# An antibody Fv against a Sphingomonas MoaD/ThiS family protein

The surface this antibody covers runs from the end of a helix, through an arginine-bearing loop and strand, to a neighbouring loop and the C-terminal tail. It belongs to a MoaD/ThiS family protein from Sphingomonas. Every structure and binding effect described here is a computational prediction, not a measurement.

Target sequence: MKVRFYGRLGEMLGAEIDVDPPAGTDTVLKLREVLVQTYPDASTDLRQRSRACIADTMVSEDHKLLGTETIEFFPPLSGG

Starting Fv: VH: DVQLKQSGPGLVQPSQSLSITCTVSGFSLTDYAVHWVRQSPGKGLEWLGVIFSDGDTDYNAAFISRLTISKDNSKSQVFFKMNSLQANDTGIYYCGRELDVNIIDYWGQGTSVTVSS VL: DIQMTQTTSSLSASLGDRVTISCRASQDIRNLVNWYQQKPDGTVKLLIYYANKLQSGVPSRFSGSGSGTDYSLTISNLEQEDIATYFCQQILIVTATFGGGTKLEIK

The predicted pose of the binder on its target:
Amino acid sequence: MKVRFYGRLGEMLGAEIDVDPPAGTDTVLKLREVLVQTYPDASTDLRQRSRACIADTMVSEDHKLLGTETIEFFPPLSGG
Amino acid sequence: DVQLKQSGPGLVQPSQSLSITCTVSGFSLTDYAVHWVRQSPGKGLEWLGVIFSDGDTDYNAAFISRLTISKDNSKSQVFFKMNSLQANDTGIYYCGRELDVNIIDYWGQGTSVTVSS
Amino acid sequence: DIQMTQTTSSLSASLGDRVTISCRASQDIRNLVNWYQQKPDGTVKLLIYYANKLQSGVPSRFSGSGSGTDYSLTISNLEQEDIATYFCQQILIVTATFGGGTKLEIK
Repeated sequence: MKVRFYGRLGEMLGAEIDVDPPAGTDTVLKLREVLVQTYPDASTDLRQRSRACIADTMVSEDHKLLGTETIEFFPPLSGG
Repeated sequence: DVQLKQSGPGLVQPSQSLSITCTVSGFSLTDYAVHWVRQSPGKGLEWLGVIFSDGDTDYNAAFISRLTISKDNSKSQVFFKMNSLQANDTGIYYCGRELDVNIIDYWGQGTSVTVSS
Repeated sequence: DIQMTQTTSSLSASLGDRVTISCRASQDIRNLVNWYQQKPDGTVKLLIYYANKLQSGVPSRFSGSGSGTDYSLTISNLEQEDIATYFCQQILIVTATFGGGTKLEIK
């Protein structure tokens, strides 16, 4: 599946990667944990500074994954 | 069971500092961010800031000059310190555990703070 | 900053009623809104996040809806324990702002 990163995560990890997650990675939370294990220096940015989005819709941590999606991780917007 | 228990003074004199300790149980501060929110008669609920797992912080710009959030992971404690209190800082101060970015699922009981001359 | 407006500050309803509490954002917030319940004793609980996602352990009589700038919380079949003040919160930008609250009373 494709994973896209915006903001600081994009600078740290690149704008897009392909991930072949382990068997049983069927939720956003589990994918996030796979990414944290792969990129431990981005742990806080992945867990606490990014929201998951699929098809322009924000998704919760328990959202089920098919394994063919593109998932995007966005930071909260800066601004006043 | 997830709990956030708050301590701190109820009465503070103007220009003094407010210190609140949020002691957490049922989760680790190395795994969860903790937010601070206050409720005042004049402004209702206001987000004040957050401390992340790695100890980094974000603050509401209106408070950044006088607010410090810190923690001790080994004691499961988050510390809130705000300087130069004024009468309009009177209110109830809450700590809360982050479920996901800016979503607070478990709240402390609140600390009532009165700033009087 | 994003302003969150709850124009109804107080609302009275009967047990068993369907109650809707409204919240308007000053700009499109892309369903990035939470709803909180504050009981009279000051206890605060998360009810809804992402506009319509029910938090674990929250009764199914609570639901959220809306899009763009207009959002609402609905309580079907109002119960005595639902006496509380309800707050919306936008989480689109870093400085998350709250609505002014809607106090719900049983008449």

Binder residues carry the label HC (heavy chain) or LC (light chain), and unlabelled residues belong to the target. Numbering is sequential along each chain. Each round mutates the incumbent, the best design so far, and is judged against it.

## 1. LC L92P

Following LC L92P, the complex is predicted to be much less stable. LC Leu92, in CDR-L3, rests against Leu77 in the target's tail and forms a main-chain hydrogen bond with it. The variant has no reliable pose. Proline lacks an amide hydrogen and restricts the backbone, so it probably disturbs this pairing. The starting design remains the incumbent.

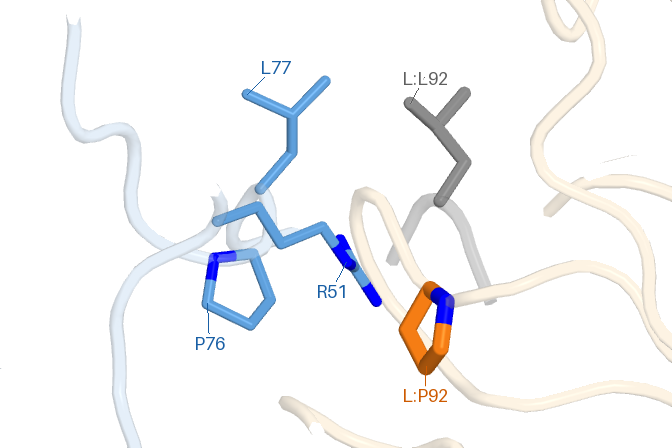
LC L92P laid onto the earlier pose near Arg51, Pro76 and Leu77, with the old side chain gray, the new one orange and target residues blue. Throughout, dashed lines are the polar contacts of just the one model drawn; the text goes by what most predictions agree on, which may be fewer bonds.

## 2. HC A33N

HC A33N likely makes a far poorer binder than the incumbent. HC Ala33, in CDR-H1, only grazes Gln48, and with asparagine the complex cannot be modelled with confidence. There may be too little room for a larger, polar group. The alanine stays.

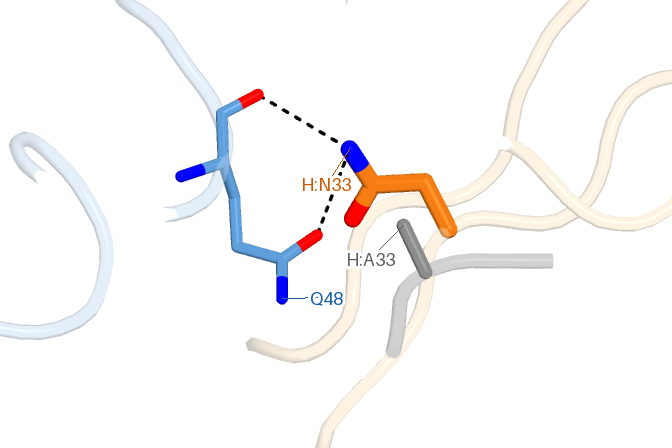
HC A33N beside target Gln48.

## 3. LC I93M

With LC I93M, the Fv is expected to bind more strongly. Both isoleucine and methionine lie against Leu77 from this CDR-L3 position, so the contacts do not explain the gain. An unbranched side chain may let the loop settle more easily along the tail. The variant becomes the incumbent.

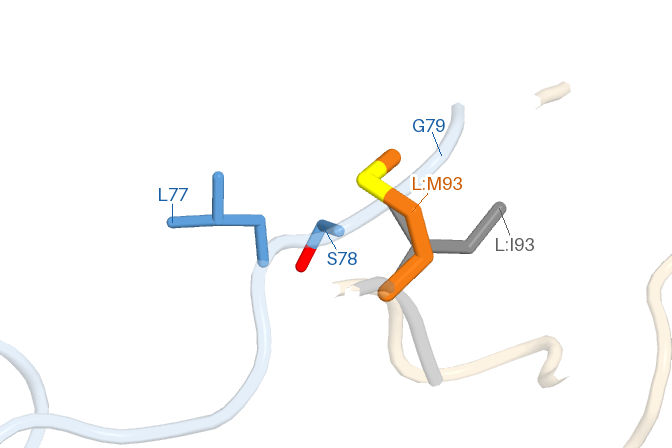
LC I93M with target Leu77, Ser78 and Gly79.

## 4. HC F52M, S53G, D58P and LC L32R

The variant combining HC F52M, S53G and D58P with LC L32R shows greatly reduced predicted binding. In the incumbent's CDR-H2, HC Phe52 covers Thr44, Gln48 and Arg49, HC Ser53 hydrogen-bonds to Gln48, and HC Asp58 forms a salt bridge with Arg49. In CDR-L1, LC Leu32 contacts Arg51 and Met58.

No dependable pose emerges. Losing a ring, a hydroxyl and an acid could each matter, as could placing arginine beside Arg51, but the effects cannot be separated. All are discarded.

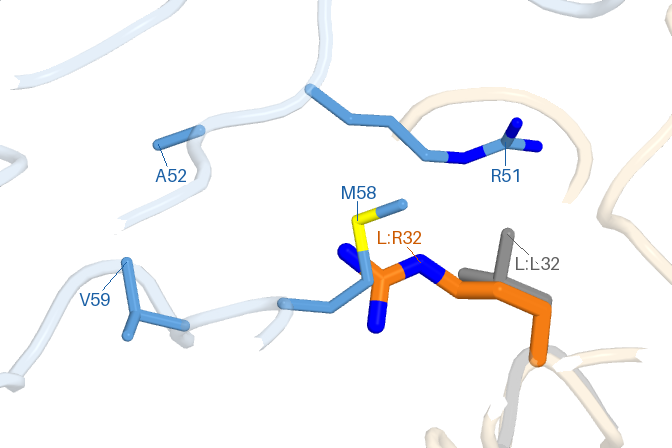
LC L32R laid onto the earlier pose, with target Arg51, Ala52, Met58 and Val59.

## 5. HC V101E

Much weaker binding is computed for HC V101E. HC Val101, in CDR-H3, nestles against the stretch from Gln48 to Arg51 and against Pro76, while its backbone hydrogen-bonds to Arg51. Glutamate leaves the pose unresolved. Despite the nearby arginines, this enclosed site probably cannot repay the cost of stripping water from a carboxylate. Valine is retained.

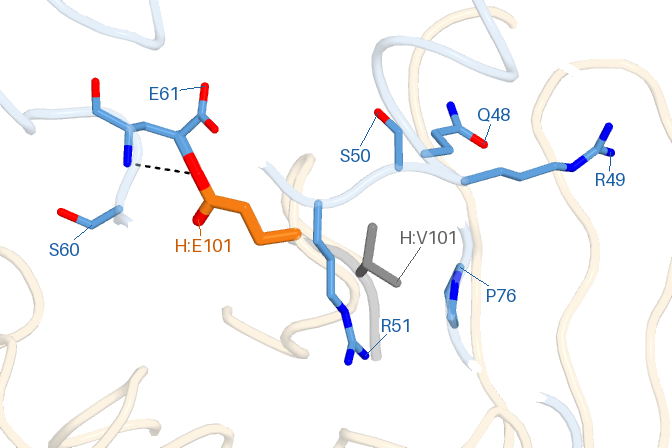
HC V101E among target residues including Gln48, Arg49, Ser50, Arg51 and Pro76.

## 6. LC M93S

Following LC M93S, the complex is predicted to be about equally stable. Methionine leans on Leu77, whereas serine merely brushes Pro76 and Leu77. Hydrophobic bulk therefore seems unnecessary here, and the earlier gain may have come from removing the branched isoleucine. The incumbent keeps methionine.

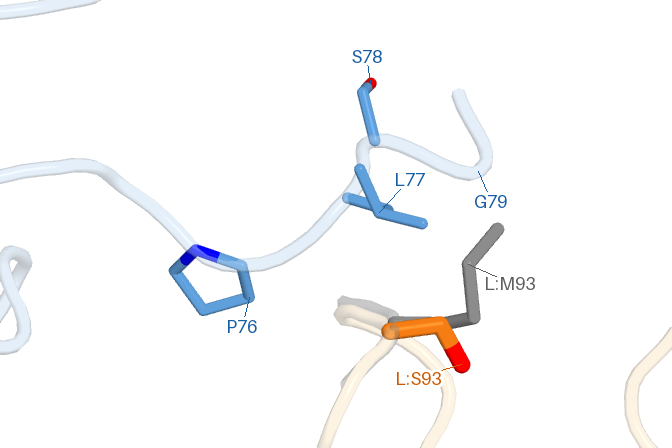
LC M93S alongside the target's tail, from Pro76 to Gly79.

## 7. HC D54L

HC D54L likely gives a much poorer binder. HC Asp54, in CDR-H2, sits against Thr44, which leucine hardly reaches. HC Phe52 also loses Gln48, and the salt bridge from HC Asp58 to Arg49 disappears, although LC Met93 gains contact with Gly80. These shifts suggest that the small, polar aspartate helps position its loop. The mutation is dropped.

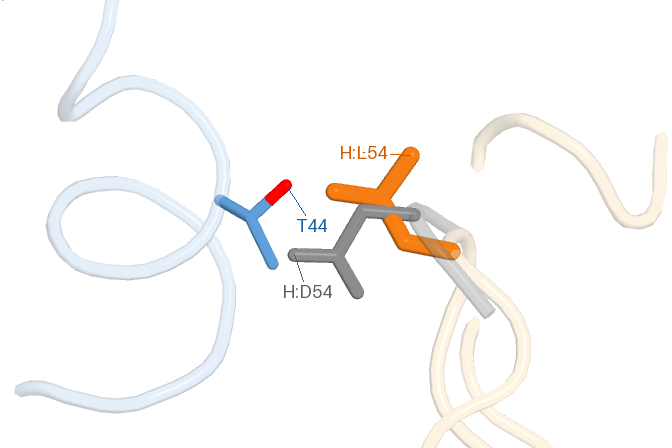
HC D54L next to target Thr44.

## 8. LC L32Q

If the Fv carries LC L32Q, it is expected to bind far less strongly. Glutamine preserves leucine's contacts with Arg51 and Met58 and adds a hydrogen bond to Arg51, so the contacts alone do not account for the loss. Methionine and the aliphatic stem of arginine plausibly prefer a nonpolar neighbour, and the new bond may not offset partial burial of an amide. Leucine stays.

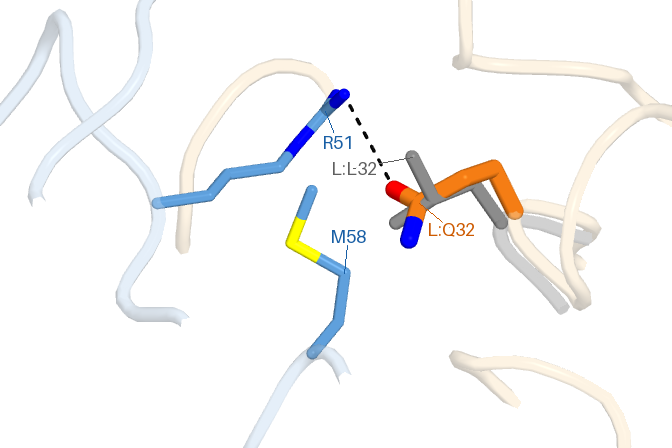
LC L32Q with target Arg51 and Met58.

## 9. LC R30Y

The LC R30Y variant shows essentially unchanged predicted binding. LC Arg30, in CDR-L1, hydrogen-bonds to the backbone of Asp56, while tyrosine gives up that bond and only skims Met58. The bond may be worth little because water competes for it at the edge of the site. The incumbent stands.

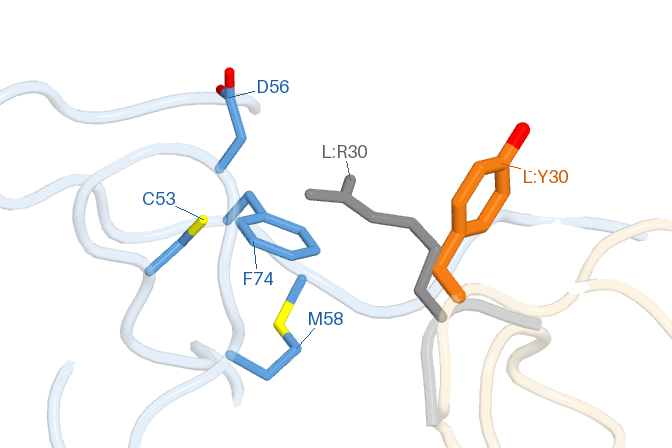
LC R30Y near target Cys53, Asp56, Met58 and Phe74.

## 10. HC D100Q

Much tighter binding is computed for HC D100Q. HC Asp100, in CDR-H3, holds a negative charge close to Glu61. Neutral glutamine rests against Glu61 and hydrogen-bonds to the backbone of Arg47 and Ser50, while LC Tyr50 gains contact with Arg51. The mutation probably both relieves repulsion and supplies hydrogen-bond donors, which aspartate lacks in its side chain. This variant becomes the incumbent.

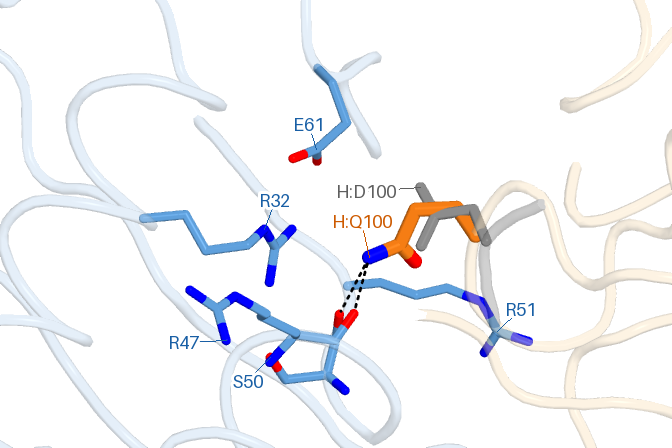
HC D100Q with target Arg32, Arg47, Ser50, Arg51 and Glu61.

## 11. HC D54G, D56N and LC I91T, V94T

Following HC D54G and D56N together with LC I91T and V94T, the modelled complex is far less stable. CDR-H2 loses the contact of HC Asp54 with Thr44 and the salt bridge of HC Asp56 with Arg49. In CDR-L3, the threonines keep the backbone hydrogen bonds, and LC Thr94 adds a bond to the Leu77 backbone. However, the packing of LC Ile91 against Arg51 and of LC Val94 against Pro76 is gone. Lost charge and lost nonpolar contact may both contribute, and none of the mutations is kept.

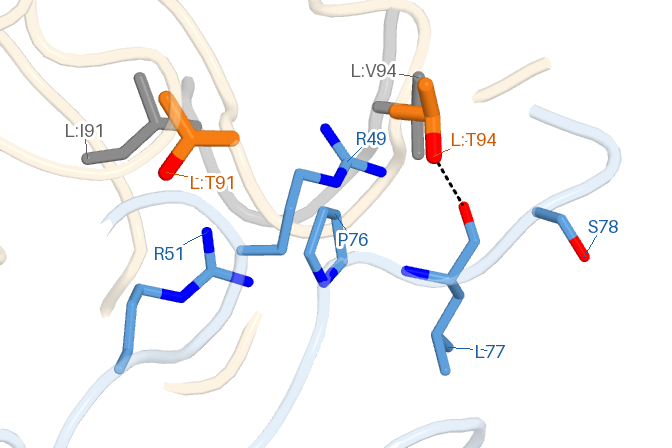
LC V94T and I91T with target Arg49, Arg51, Pro76, Leu77 and Ser78.

## 12. HC F52T

HC F52T is likely a poorer binder than the incumbent. The phenyl ring spans Thr44, Gln48 and Arg49, whereas threonine reaches only Thr44. HC Ala33 now meets Gln48, apparently without making up the difference. A broad aromatic face seems well suited to these long polar side chains, so phenylalanine remains.

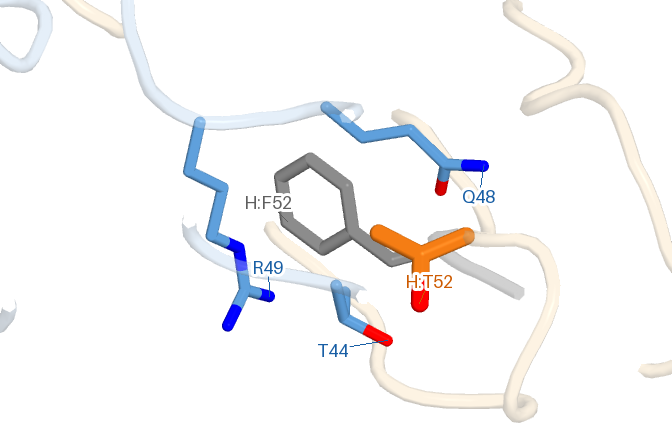
HC F52T with target Thr44, Gln48 and Arg49.

## 13. LC I91Y

With LC I91Y, the Fv is expected to bind much less strongly. Tyrosine keeps the backbone hydrogen bond to Arg51 but loses isoleucine's packing against it. Elsewhere, HC Asp56 switches from Arg49 to Arg8, HC Asp54 takes up Arg49, and LC Arg30 meets Met58. HC Gln100 loses its bonds to Arg47 and Ser50. The bulky ring probably forces the partners to shift, and the mutation is discarded.

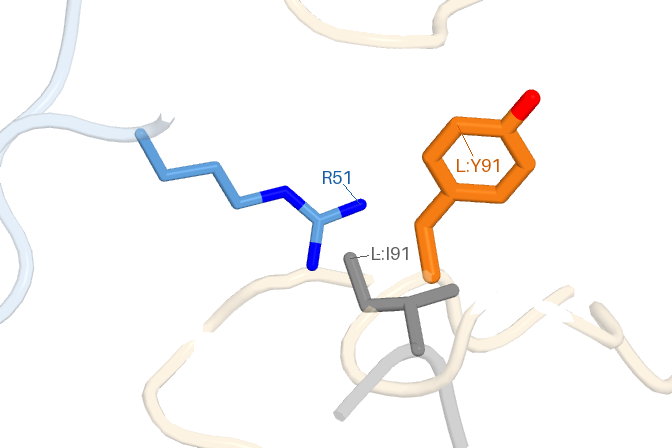
LC I91Y beside target Arg51.

## 14. HC V101A

The HC V101A variant shows reduced predicted binding. Alanine still contacts Arg51 and Pro76 and makes a backbone hydrogen bond to Arg51, but it loses valine's reach to Arg49 and Ser50. LC Asp1 gains a main-chain bond with Gly80, while HC Gln100 loses its bonds to Arg47 and Ser50. Alanine appears to underfill the site, a milder defect than the charge of glutamate. Valine stays.

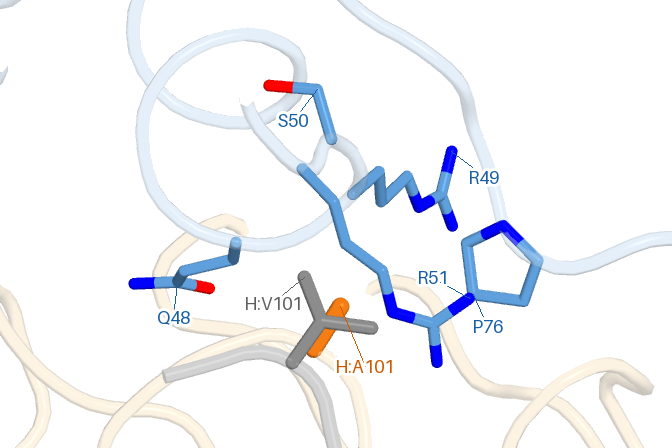
HC V101A with target Gln48 through Arg51 and Pro76.

## 15. HC Y32K, S53I, D56L and LC Y50P

Far weaker binding is computed for HC Y32K, S53I and D56L with LC Y50P. HC Lys32, like the tyrosine, scarcely meets Gln48. HC Ile53 trades a side-chain hydrogen bond to Gln48 for packing, and HC Leu56 does the same with the Arg49 salt bridge. In CDR-L2, LC Pro50 retains Met58 but loses Arg51 and Val59.

The hydrogen bonds from HC Asp31 to Gln48 and from HC Gln100 to Arg47 and Ser50 also vanish. The polar network seems to unravel, though no single mutation can be blamed. The incumbent is unchanged.

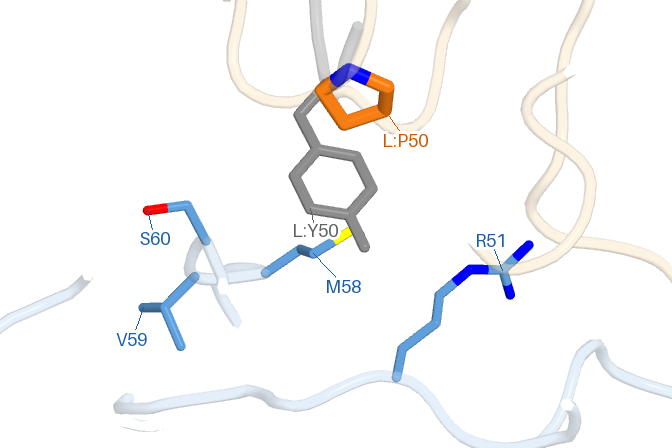
LC Y50P with target Arg51, Met58, Val59 and Ser60.

## 16. HC E98D, L99K, N102Q and LC Y50L

Following HC E98D, L99K and N102Q with LC Y50L, the complex is predicted to be more stable. In CDR-H3, HC Asp98 gives up a faint contact with Gln48, and HC position 99 has no lasting target contact before or after. HC Asn102 only grazes Arg51, but the longer glutamine hydrogen-bonds to it and lies against Pro76.

LC Leu50 contacts Ser60 in place of Arg51, Met58 and Val59, and HC Asp56 gains a salt bridge with Arg8. Glutamine's extra reach is a plausible contributor, but the credit belongs to the set, which is carried forward whole.

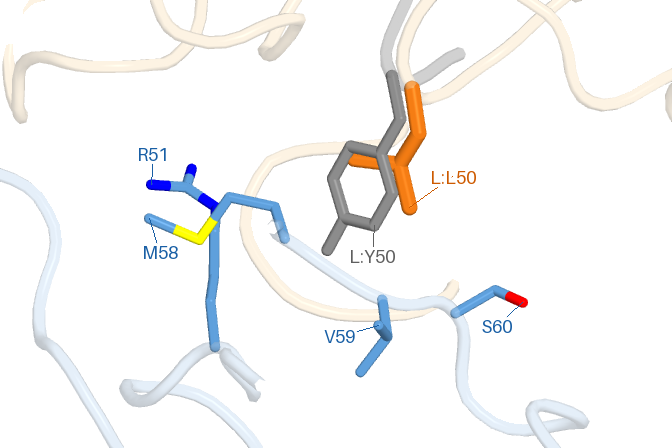
LC Y50L with target Arg51, Met58, Val59 and Ser60.

## 17. HC D31S, S53N, D58E and Q102P

HC D31S, S53N, D58E and Q102P together likely make a far poorer binder. In the incumbent, HC Asp31 and HC Ser53 hydrogen-bond to Gln48, HC Asp58 pairs with Arg49, and HC Gln102 engages Arg51 and Pro76. The variant cannot be placed reliably on the target. Proline may distort CDR-H3, or the other mutations may upset the bonding geometry, but the cause is unresolved. All are dropped.

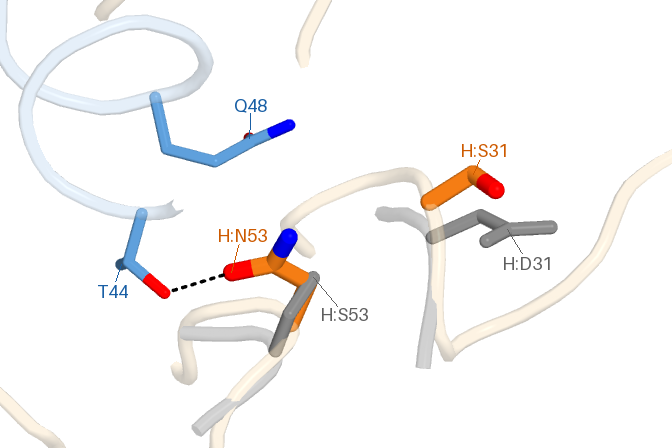
HC S53N and D31S near target Thr44 and Gln48.

## 18. LC K53L

If the Fv carries LC K53L, it is expected to bind about as strongly. Lysine and leucine both make only glancing contact with Ser60 from CDR-L2, so this position probably contributes little. Lysine is retained.

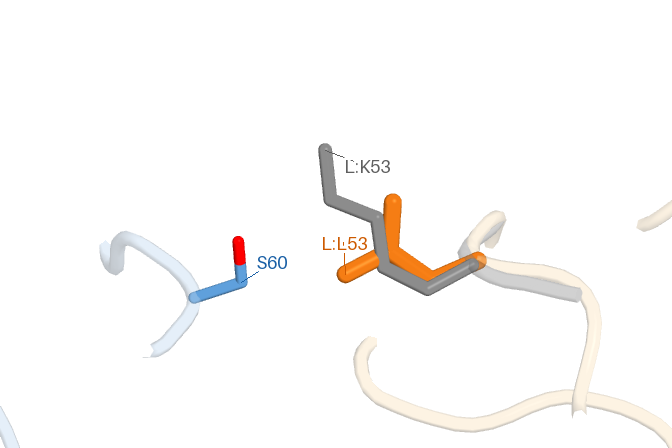
LC K53L near target Ser60.

## The resulting design

The best design is the incumbent from round 16, carrying HC E98D, L99K, D100Q and N102Q with LC Y50L and I93M. Its interface is modelled with confidence, and it is predicted to bind far better than the starting Fv.

Final Fv: VH: DVQLKQSGPGLVQPSQSLSITCTVSGFSLTDYAVHWVRQSPGKGLEWLGVIFSDGDTDYNAAFISRLTISKDNSKSQVFFKMNSLQANDTGIYYCGRDKQVQIIDYWGQGTSVTVSS VL: DIQMTQTTSSLSASLGDRVTISCRASQDIRNLVNWYQQKPDGTVKLLIYLANKLQSGVPSRFSGSGSGTDYSLTISNLEQEDIATYFCQQILMVTATFGGGTKLEIK

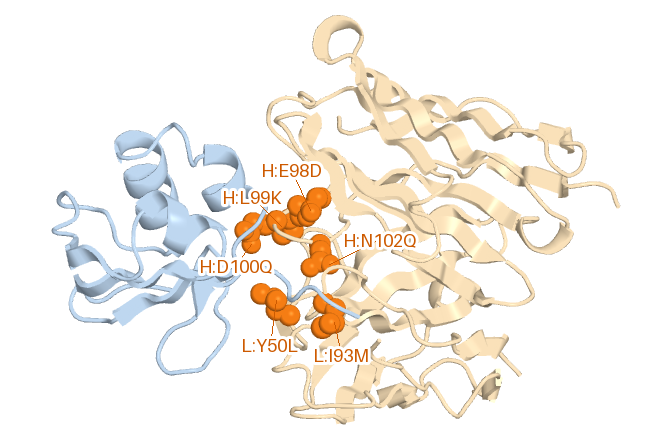
The whole final complex, with the target pale blue, the binder pale orange and side chains that differ from the start as orange spheres.

## What this target wants from a binder

At the centre, the predictions favor a compact nonpolar side chain at HC 101, where valine outperforms both alanine and glutamate. Beside it, HC 100 does best as glutamine, which bonds to the target backbone without repelling Glu61. HC Gln102 reaches Arg51 and Pro76, although its benefit is not isolated.

Around Thr44, Gln48 and Arg49, the predictions favor an aromatic ring at HC 52, a small residue at HC 33 and aspartate over leucine at HC 54. HC Ser53 bonds to Gln48, and HC Asp56 and HC Asp58 pair with target arginines. Mutations at these last positions fare badly, but are tested only in combination.

On the light chain, the favored partners for Arg51 are aliphatic: LC Leu32, which also covers Met58, and LC Ile91. LC Leu92 and LC Val94 pair with the backbone of Leu77. LC 93 accepts methionine or serine, and LC 30 and LC 53 tolerate the substitutions tried.

The changes to avoid are an acid facing Glu61, a charge at HC 101, a polar group at LC 32, a bulky ring at LC 91 and proline at LC 92. In these models, an added hydrogen bond is no guarantee of tighter binding when it displaces a well-fitted nonpolar group.